Client: The target is uS8, a small ribosomal subunit protein from the Patescibacteria group. What is the site like?

Target: MKACFPELKNHLGNMNPIANMFTRIANASRARHESVSVPYSKFKMEIIKLLQDKKYLTESARRGKKNKRTIEVGLRYEQDAPVIHGIKMISKQSQRIYGGWQELKSFRSSRGMVIVSTSKGLLSAKDAEKEKVGGEIIARIW

Starting nanobody: QVQLQESGGGLVQAGGSLRLSCAASGNIPSGYNAGWYRQAPGKEREFVAAIYKLGGTEYADSVKGRFTISRDNAKNTVYLQMNSLKPEDTAVYYCASPSLGYWGQGTQVTVSS

This is the structural model for those sequences.
């Protein structure tokens, strides 16, 4: 049974670290910490850089010694409140969600943003629509 | 508990410079996120500059290239170097740590033409 679905195992594993990262970021923001560390990956760093660019985070730095690299992520506060109020995964290990650029309108919100993994890189749904690219709908942040 | 104390404000001619200081006392974490804000009469308080725990800085567009934020962690002091001052920079300047919820009492900066 298990030998018949090796791709399903890899697919299931790819989203759990991203969900764990978002949980740690959201929890640290609610606790009013100034930063939080997460285990490094290239995909995590791309997400964090997009969040910095969109002013959900302040800064980030790669940290760590051999074989234990992390990303230290600065949390943003405005008017004495966290900027990040919540994060929700849209693509989950059990079901990955994809959409063309024209479908991205249904994911957009007046508050917050949606992260899309596209052939042009990680973009907000708004920017992906402008670039006329679709992809995997990763998460919603508000 | 924690007190943030601004100093260095005053009256200066347009084109001049001032250096504001924000000394922190009490039980405050080293390297805390710090910022400068300002409020002119009849206007809302606005962001000026921030320095973050990992050393990153941010500036409002209106002050980029003229103001520099820096920090001396040994003295628990944050600085705002203000160059090429304009009358529009006239305001009460506040030091703050928004993540920790602390604000200073403010220092007046007046730029005359």
């Amino acid at each position: 049974m298990k030998a018949c679905f090796p791709e399903l195992k890899n697919h299931l594993g790819n989203m759990n670290p991203i969900a764990n990262m978002f949980t740690r970021i959201a929890n640290a923001s609610r606790a009013r910490h100034e930063s939080v560390s997460v285990p490094y990956s290239k995909f995590k760093m791309e997400i964090i850089k997009l969040l910095q660019d969109k002013k959900y985070l302040t800064e980030s730095a790669r940290r760590g010694k051999k074989n234990k690299r992390t990303i230290e992520v600065g949390l943003r506060y405005e008017q004495d409140a966290p900027v990040i109020h919540g994060i929700k995964m849209i693509s989950k290990q059990s079901q990955r969600i994809y959409g063309g650029w024209q479908e991205l309108k249904s994911f957009r919100s007046s508050r917050g943003m949606v992260i899309v993994s596209t052939s042009k890189g990680l973009l907000s749904a708004k920017d992906a629509e402008k670039e006329k690219v679709g992809g995997e709908i990763i998460a919603r942040i508000w | 508990q924690v007190q943030l104390q601004e100093s260095g404000g005053g009256l200066v001619q347009a084109g001049g410079s001032l250096r504001l200081s924000c000394a922190a006392s009490g039980n405050i974490p080293s390297g805390y996120n710090a910022g400068w804000y300002r409020q002119a009469p009849g206007k809302e308080r606005e962001f000026v500059a921030a320095i973050y725990k990992l050393g990153g800085t941010e500036y409002a567009d209106s002050v980029k290239g003229r103001f520099t934020i820096s920090r001396d962690n040994a003295k628990n002091t944050v600085y705002l170097q203000m160059n090429s001052l304009k009358p529009e920079d006239t305001a009460v300047y506040y030091c703050a740590s928004p993540s920790l919820g602390y604000w200073g009492q403010g220092t007046q900066v007046t730029v005359s033409s």

Consultant: It spans strands carrying the target's Thr58, Glu59 and Glu72, and loops carrying its Arg32, Glu34, Lys55, Arg76 and Tyr77. All structures and binding effects here are computed, not measured. Numbering runs sequentially along each chain, and every swap is in the nanobody.

Client: What about Asn33 to Lys with Gly101 to Asp?

Consultant: Asn33, in CDR1, has a backbone hydrogen bond with target Glu34; Gly101, in CDR3, has no steady contact. The mutant scores below the parent, the best design so far. Lys33 only grazes target Tyr77, and a shifted pose costs binder Lys53 its bonds to target Ser35 and Glu72, which may explain the drop.

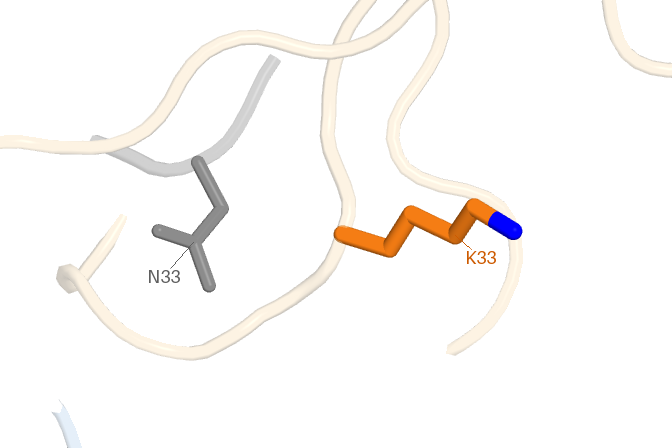
Asn33 to Lys, old side chain gray and new orange, with no target residue (otherwise blue) near enough to draw. Here and below, any dashes link polar atoms that lie close in one sampled model; the discussion ignores those that don't recur across predictions.

Client: Pro98 to Ile with Ser99 to Asp?

Consultant: Both CDR3 residues make backbone hydrogen bonds with target Arg32, and Ser99 also contacts target Glu34 and Tyr77. The predicted effect is strongly negative. Ile98 finds no steady partner, and Asp99 probably repels Glu34.

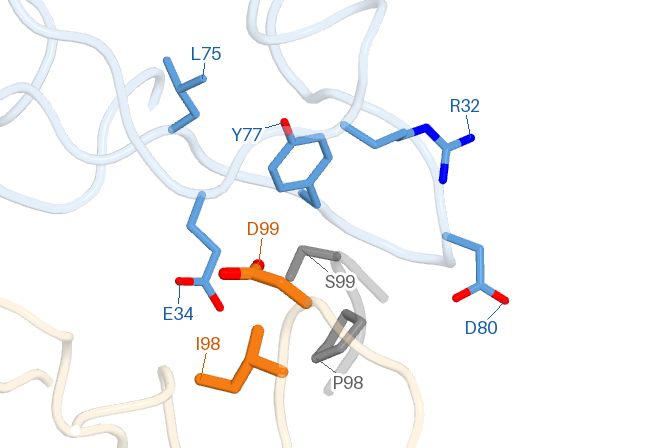
Pro98 to Ile and Ser99 to Asp, with target Arg32, Glu34 and Tyr77.

Client: Tyr52 to Ser with Leu54 to Met?

Consultant: In CDR2, Tyr52 rests against target Thr58 and Glu59, and Leu54 against target Glu59, Ser60 and Glu72. The pair is predicted to be very damaging. No reliable pose emerges, perhaps because serine cannot replace the ring's packing.

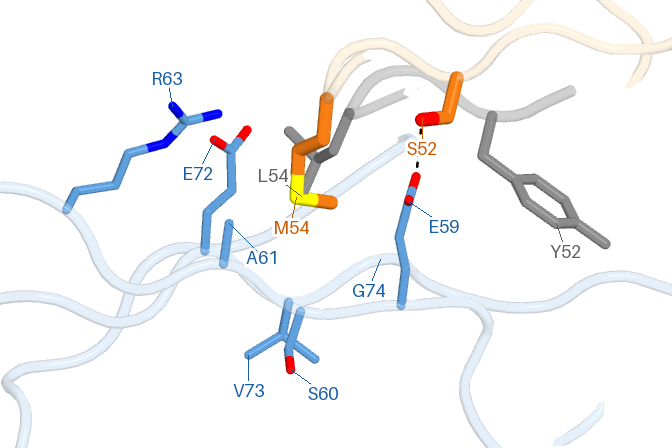
Tyr52 to Ser and Leu54 to Met, with target Glu59, Ser60 and Glu72.

Client: Tyr32 to Phe with Tyr52 to Arg?

Consultant: Tyr32 only brushes target Glu34, while Tyr52 covers target Thr58 and Glu59. This scores far below the parent. Its placement is uncertain, so contacts cannot explain why.

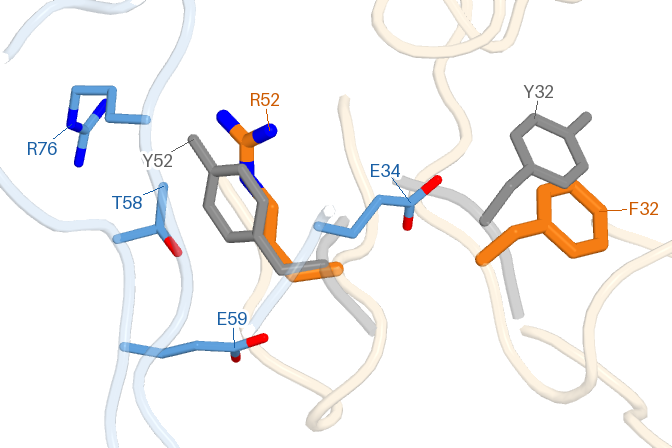
Tyr32 to Phe and Tyr52 to Arg, with target Glu34, Thr58 and Glu59.

Client: Asn33 to His with Leu54 to Tyr?

Consultant: Asn33 meets target Glu34, and Leu54 lies on the target's strands. The swaps are predicted to destabilize the complex. His33 keeps that contact and Tyr54 reaches target Arg63, but binder Lys53 loses target Ser35 and Glu72, possibly through crowding.

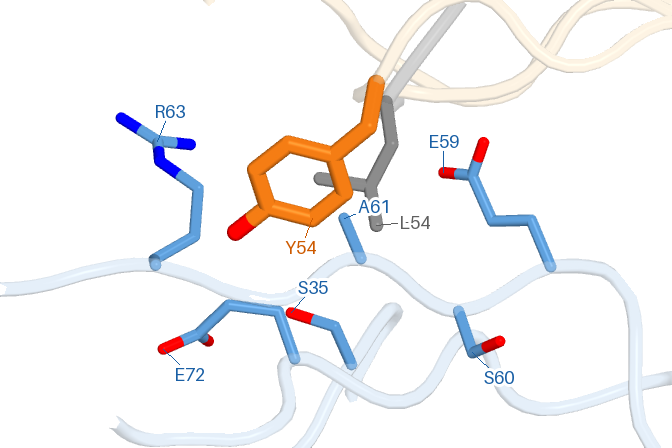
Leu54 to Tyr, with target Glu59, Arg63 and Glu72.

Client: Leu54 to Lys with Ser99 to Leu?

Consultant: Leu54 sits against the target's strands, and Ser99 bonds to target Arg32 and Glu34. The predicted effect is sharply negative, with no dependable pose. Losing nonpolar packing or serine's hydroxyl could be responsible.

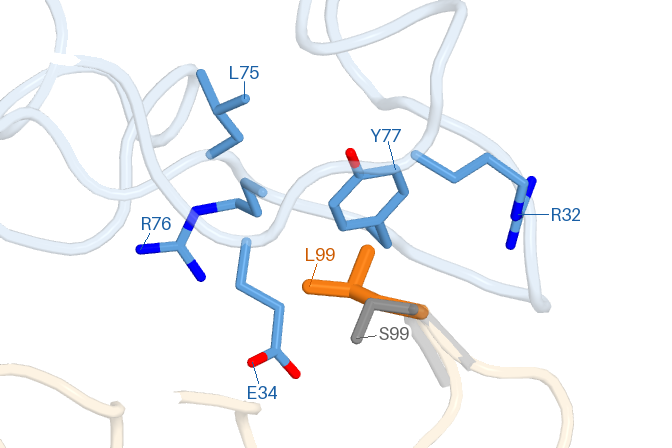
Ser99 to Leu, overlaid on the parent's pose, with target Arg32, Glu34 and Tyr77.

Client: Asn33 to Thr with Glu58 to Lys?

Consultant: Asn33 touches target Glu34, and Glu58, in CDR2, forms salt bridges with target Lys55 and Arg76. The mutant scores far below the parent. Thr33 still bonds to Glu34, so the likelier cause is Lys58 replacing those bridges with repulsion.

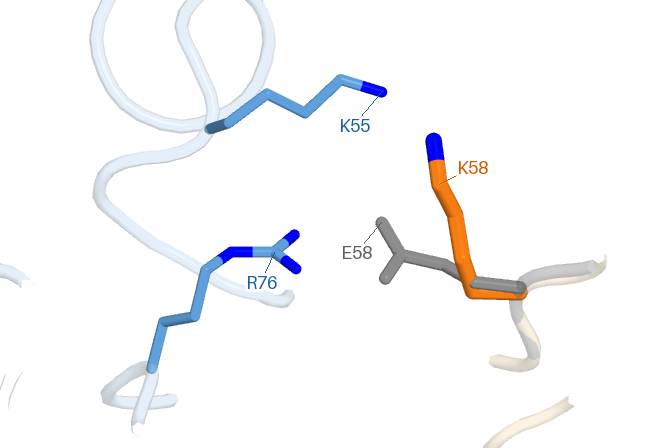
Glu58 to Lys, with target Lys55 and Arg76.

Client: Gly56 to Ser with Ser99 to Pro?

Consultant: Gly56, in CDR2, has a backbone hydrogen bond with target Glu59; Ser99 contacts target Arg32, Glu34 and Tyr77. This mutant is predicted to be advantageous and becomes the parent. Ser56 adds packing and another hydrogen bond to Glu59, and binder Leu100 settles against Glu34. These gains may outweigh Pro99 retaining only Tyr77.

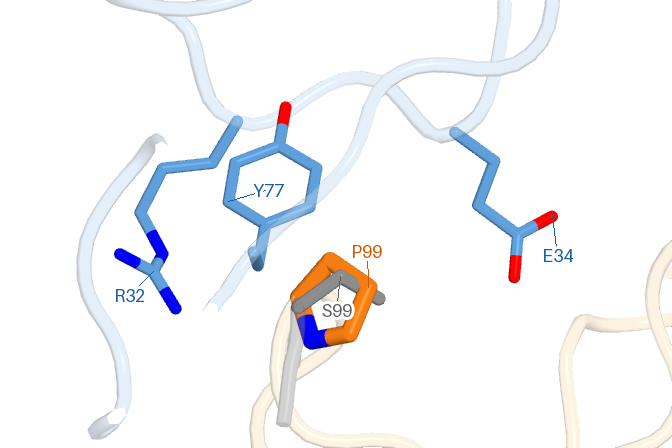
Ser99 to Pro, with target Arg32, Glu34 and Tyr77.

Client: Pro98 to Leu with Pro99 to Asn?

Consultant: Pro98 has a backbone bond with target Arg32, and Pro99 leans on target Tyr77. The swaps are predicted to stabilize the complex, and both carry forward. Leu98 merely grazes Tyr77, but Asn99 packs there and hydrogen-bonds to target Arg32 and Glu34, so its amide plausibly helps. Binder Asn33 switches its bond to target Leu75's backbone.

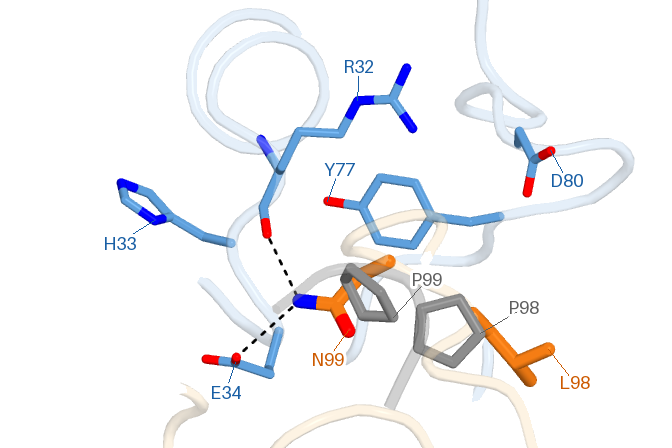
Pro98 to Leu and Pro99 to Asn, with target Arg32, Glu34 and Tyr77.

Client: Asn33 to Tyr with Leu100 to Trp?

Consultant: Asn33 now holds target Leu75, while Leu100 skims target Arg32. The predicted effect is negative. Tyr33 lies against target Glu34 and Tyr77, and Trp100 makes little contact. Binder Asn99 loses its Glu34 bond, a possible cause.

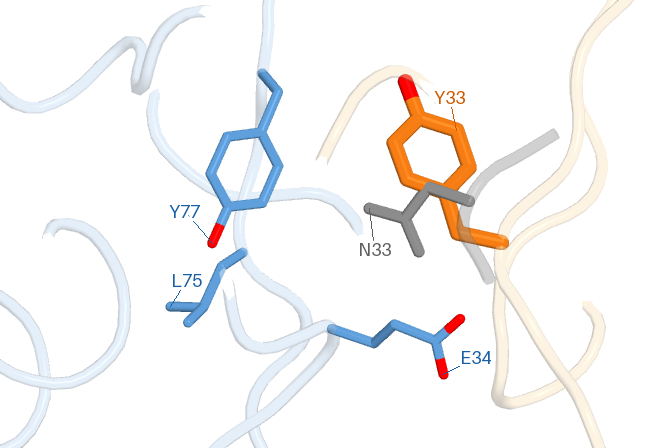
Asn33 to Tyr, with target Glu34, Leu75 and Tyr77.

Client: Tyr52 to Trp with Leu98 to Phe?

Consultant: Tyr52 covers target Thr58 and Glu59; Leu98 brushes target Tyr77. This scores far below the parent. The new rings make similar contacts, but binder Glu58 loses its bridge to target Lys55, which may only partly explain the drop.

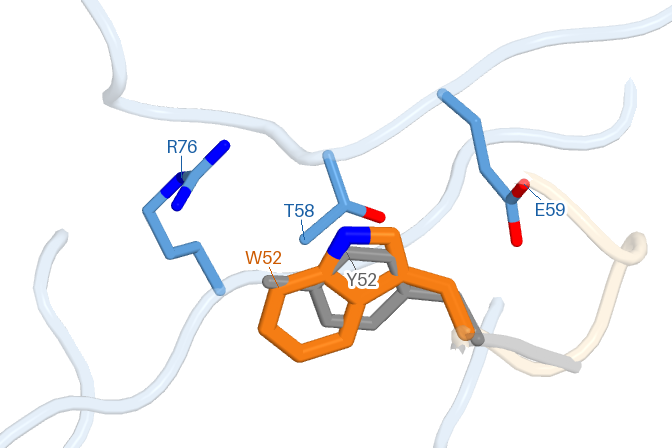
Tyr52 to Trp, with target Thr58, Glu59 and Arg76.

Client: Gly55 to Leu with Gly101 to Thr?

Consultant: These glycines lightly touch target Glu59 and Asp80, respectively. Replacing them is predicted to be very damaging. Neither newcomer gains contacts, and binder Lys53 loses target Glu34 and Ser35. The loops may need glycine's flexibility.

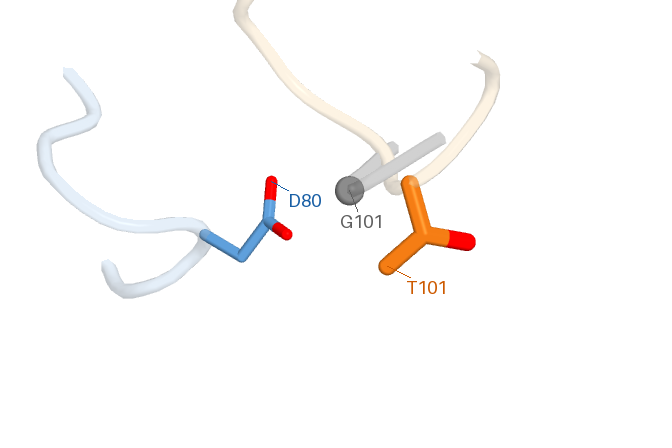
Gly101 to Thr, with target Asp80.

Client: Tyr32 to Lys with Asn33 to Lys?

Consultant: Tyr32 skims target Glu34, and Asn33 bonds to target Leu75. The pair is predicted to destabilize the complex greatly. Both lysines engage Glu34, Lys32 through a salt bridge, but binder Asn99 loses its bond there, suggesting competition for that carboxylate.

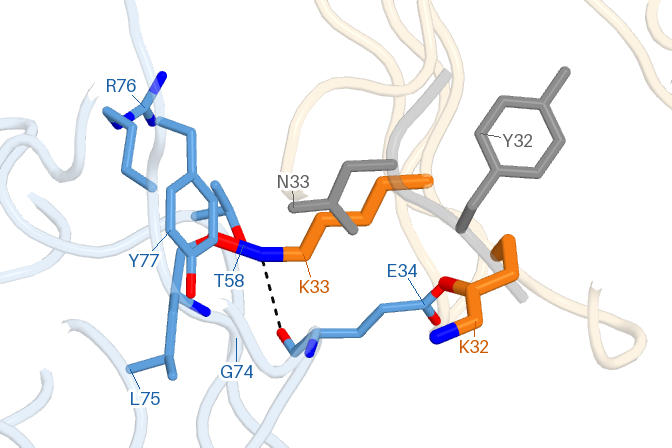
Tyr32 to Lys and Asn33 to Lys, with target Glu34 and Leu75.

Client: Tyr52 to Leu with Leu54 to Trp?

Consultant: Both old residues pack around target Glu59. The predicted effect is strongly negative. No trustworthy pose results; hydrophobicity without the matching shape may be insufficient.

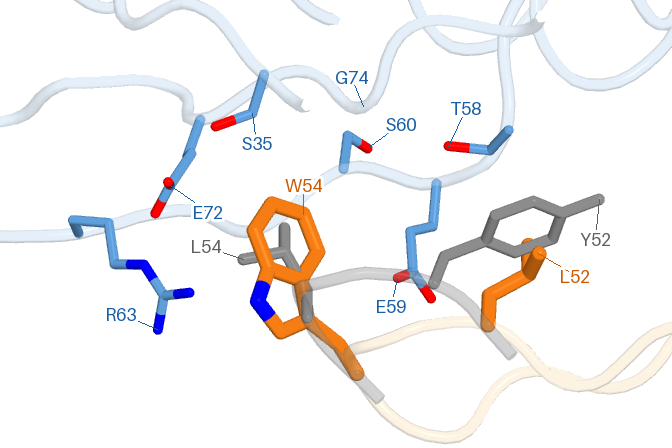
Tyr52 to Leu and Leu54 to Trp, with target Thr58, Glu59 and Glu72.

Client: Tyr52 to Thr with Leu54 to Tyr?

Consultant: Together the originals cover target Thr58, Glu59, Ser60 and Glu72. The mutant scores far below the parent, with its placement unresolved. An earlier Tyr54 mutant kept a pose, which tentatively implicates Thr52.

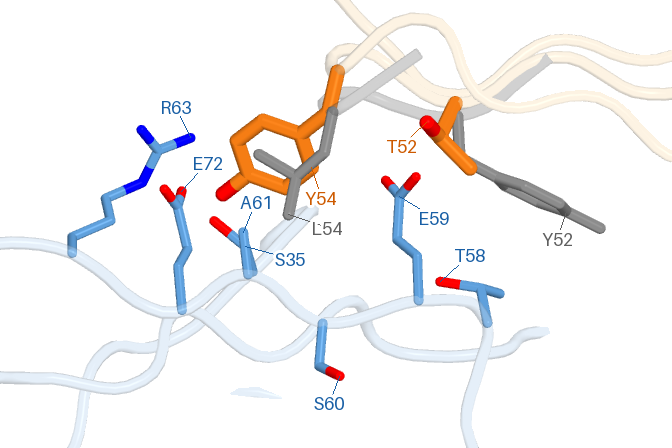
Tyr52 to Thr and Leu54 to Tyr, overlaid on the parent's pose, with target Thr58, Glu59 and Glu72.

Client: Gly31 to Val with Asn99 to Lys?

Consultant: Gly31, in CDR1, grazes target Glu34; Asn99 bonds to target Arg32 and Glu34. This is predicted to be highly damaging. Val31 has no steady contact, while Lys99 gains a salt bridge to Glu34. Losing a bond to Arg32, and binder Asn33's bond to target Leu75, may cost more.

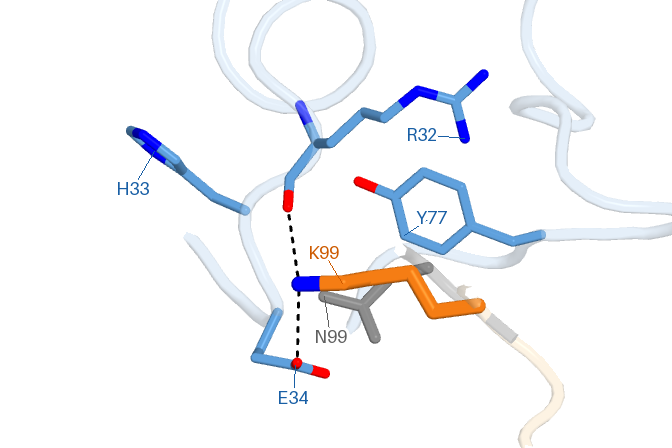
Asn99 to Lys, with target Arg32, Glu34 and Tyr77.

Client: Tyr32 to Trp with Leu54 to Ile?

Consultant: Tyr32 hardly reaches target Glu34, whereas Leu54 nestles against target Glu59, Ser60 and Glu72. The mutant scores far below the parent. Without a credible pose, contacts offer no explanation.

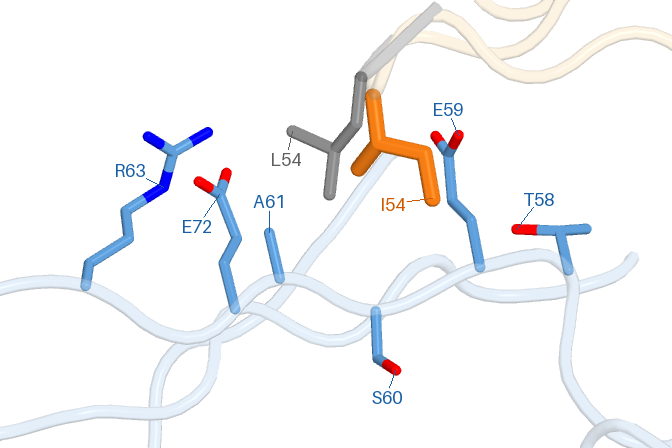
Leu54 to Ile, overlaid on the parent's pose, with target Glu59, Ser60 and Glu72.

Client: Which design is best overall?

Consultant: The one carrying Gly56 to Ser, Pro98 to Leu and Ser99 to Asn. It scores far above the start, with a confidently predicted interface.

Its sequence: QVQLQESGGGLVQAGGSLRLSCAASGNIPSGYNAGWYRQAPGKEREFVAAIYKLGSTEYADSVKGRFTISRDNAKNTVYLQMNSLKPEDTAVYYCASLNLGYWGQGTQVTVSS

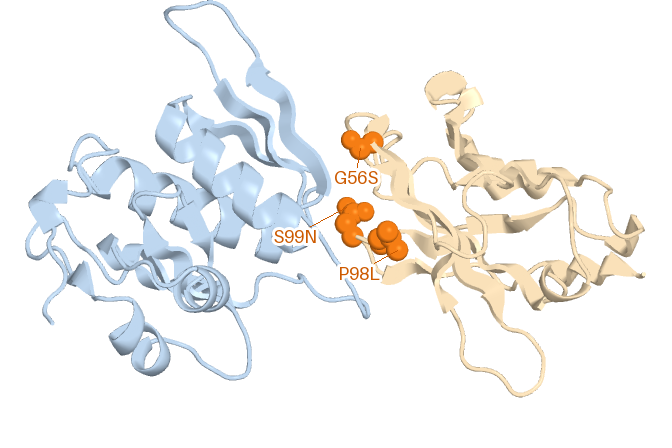
The final complex, target pale blue and binder pale orange, with changed side chains as orange spheres.

Client: What does this target want from a binder?

Consultant: The predictions favor a CDR2 fitted around target Glu59, with aromatic Tyr52, aliphatic Leu54 and small, polar Ser56. They also favor complementary charges: binder Lys53 against target Glu72, and binder Glu58 against target Lys55 and Arg76. Neutral amides appear to suit the target's loops, with binder Asn33 bonding to target Leu75 and binder Asn99 to target Arg32 and Glu34.

They disfavor replacing binder Tyr52 or Leu54, reversing the charge at 58, placing a charge at 99, enlarging 33, or adding bulk at glycines 31, 55 and 101. Every swap came paired, so each single-position preference remains an inference.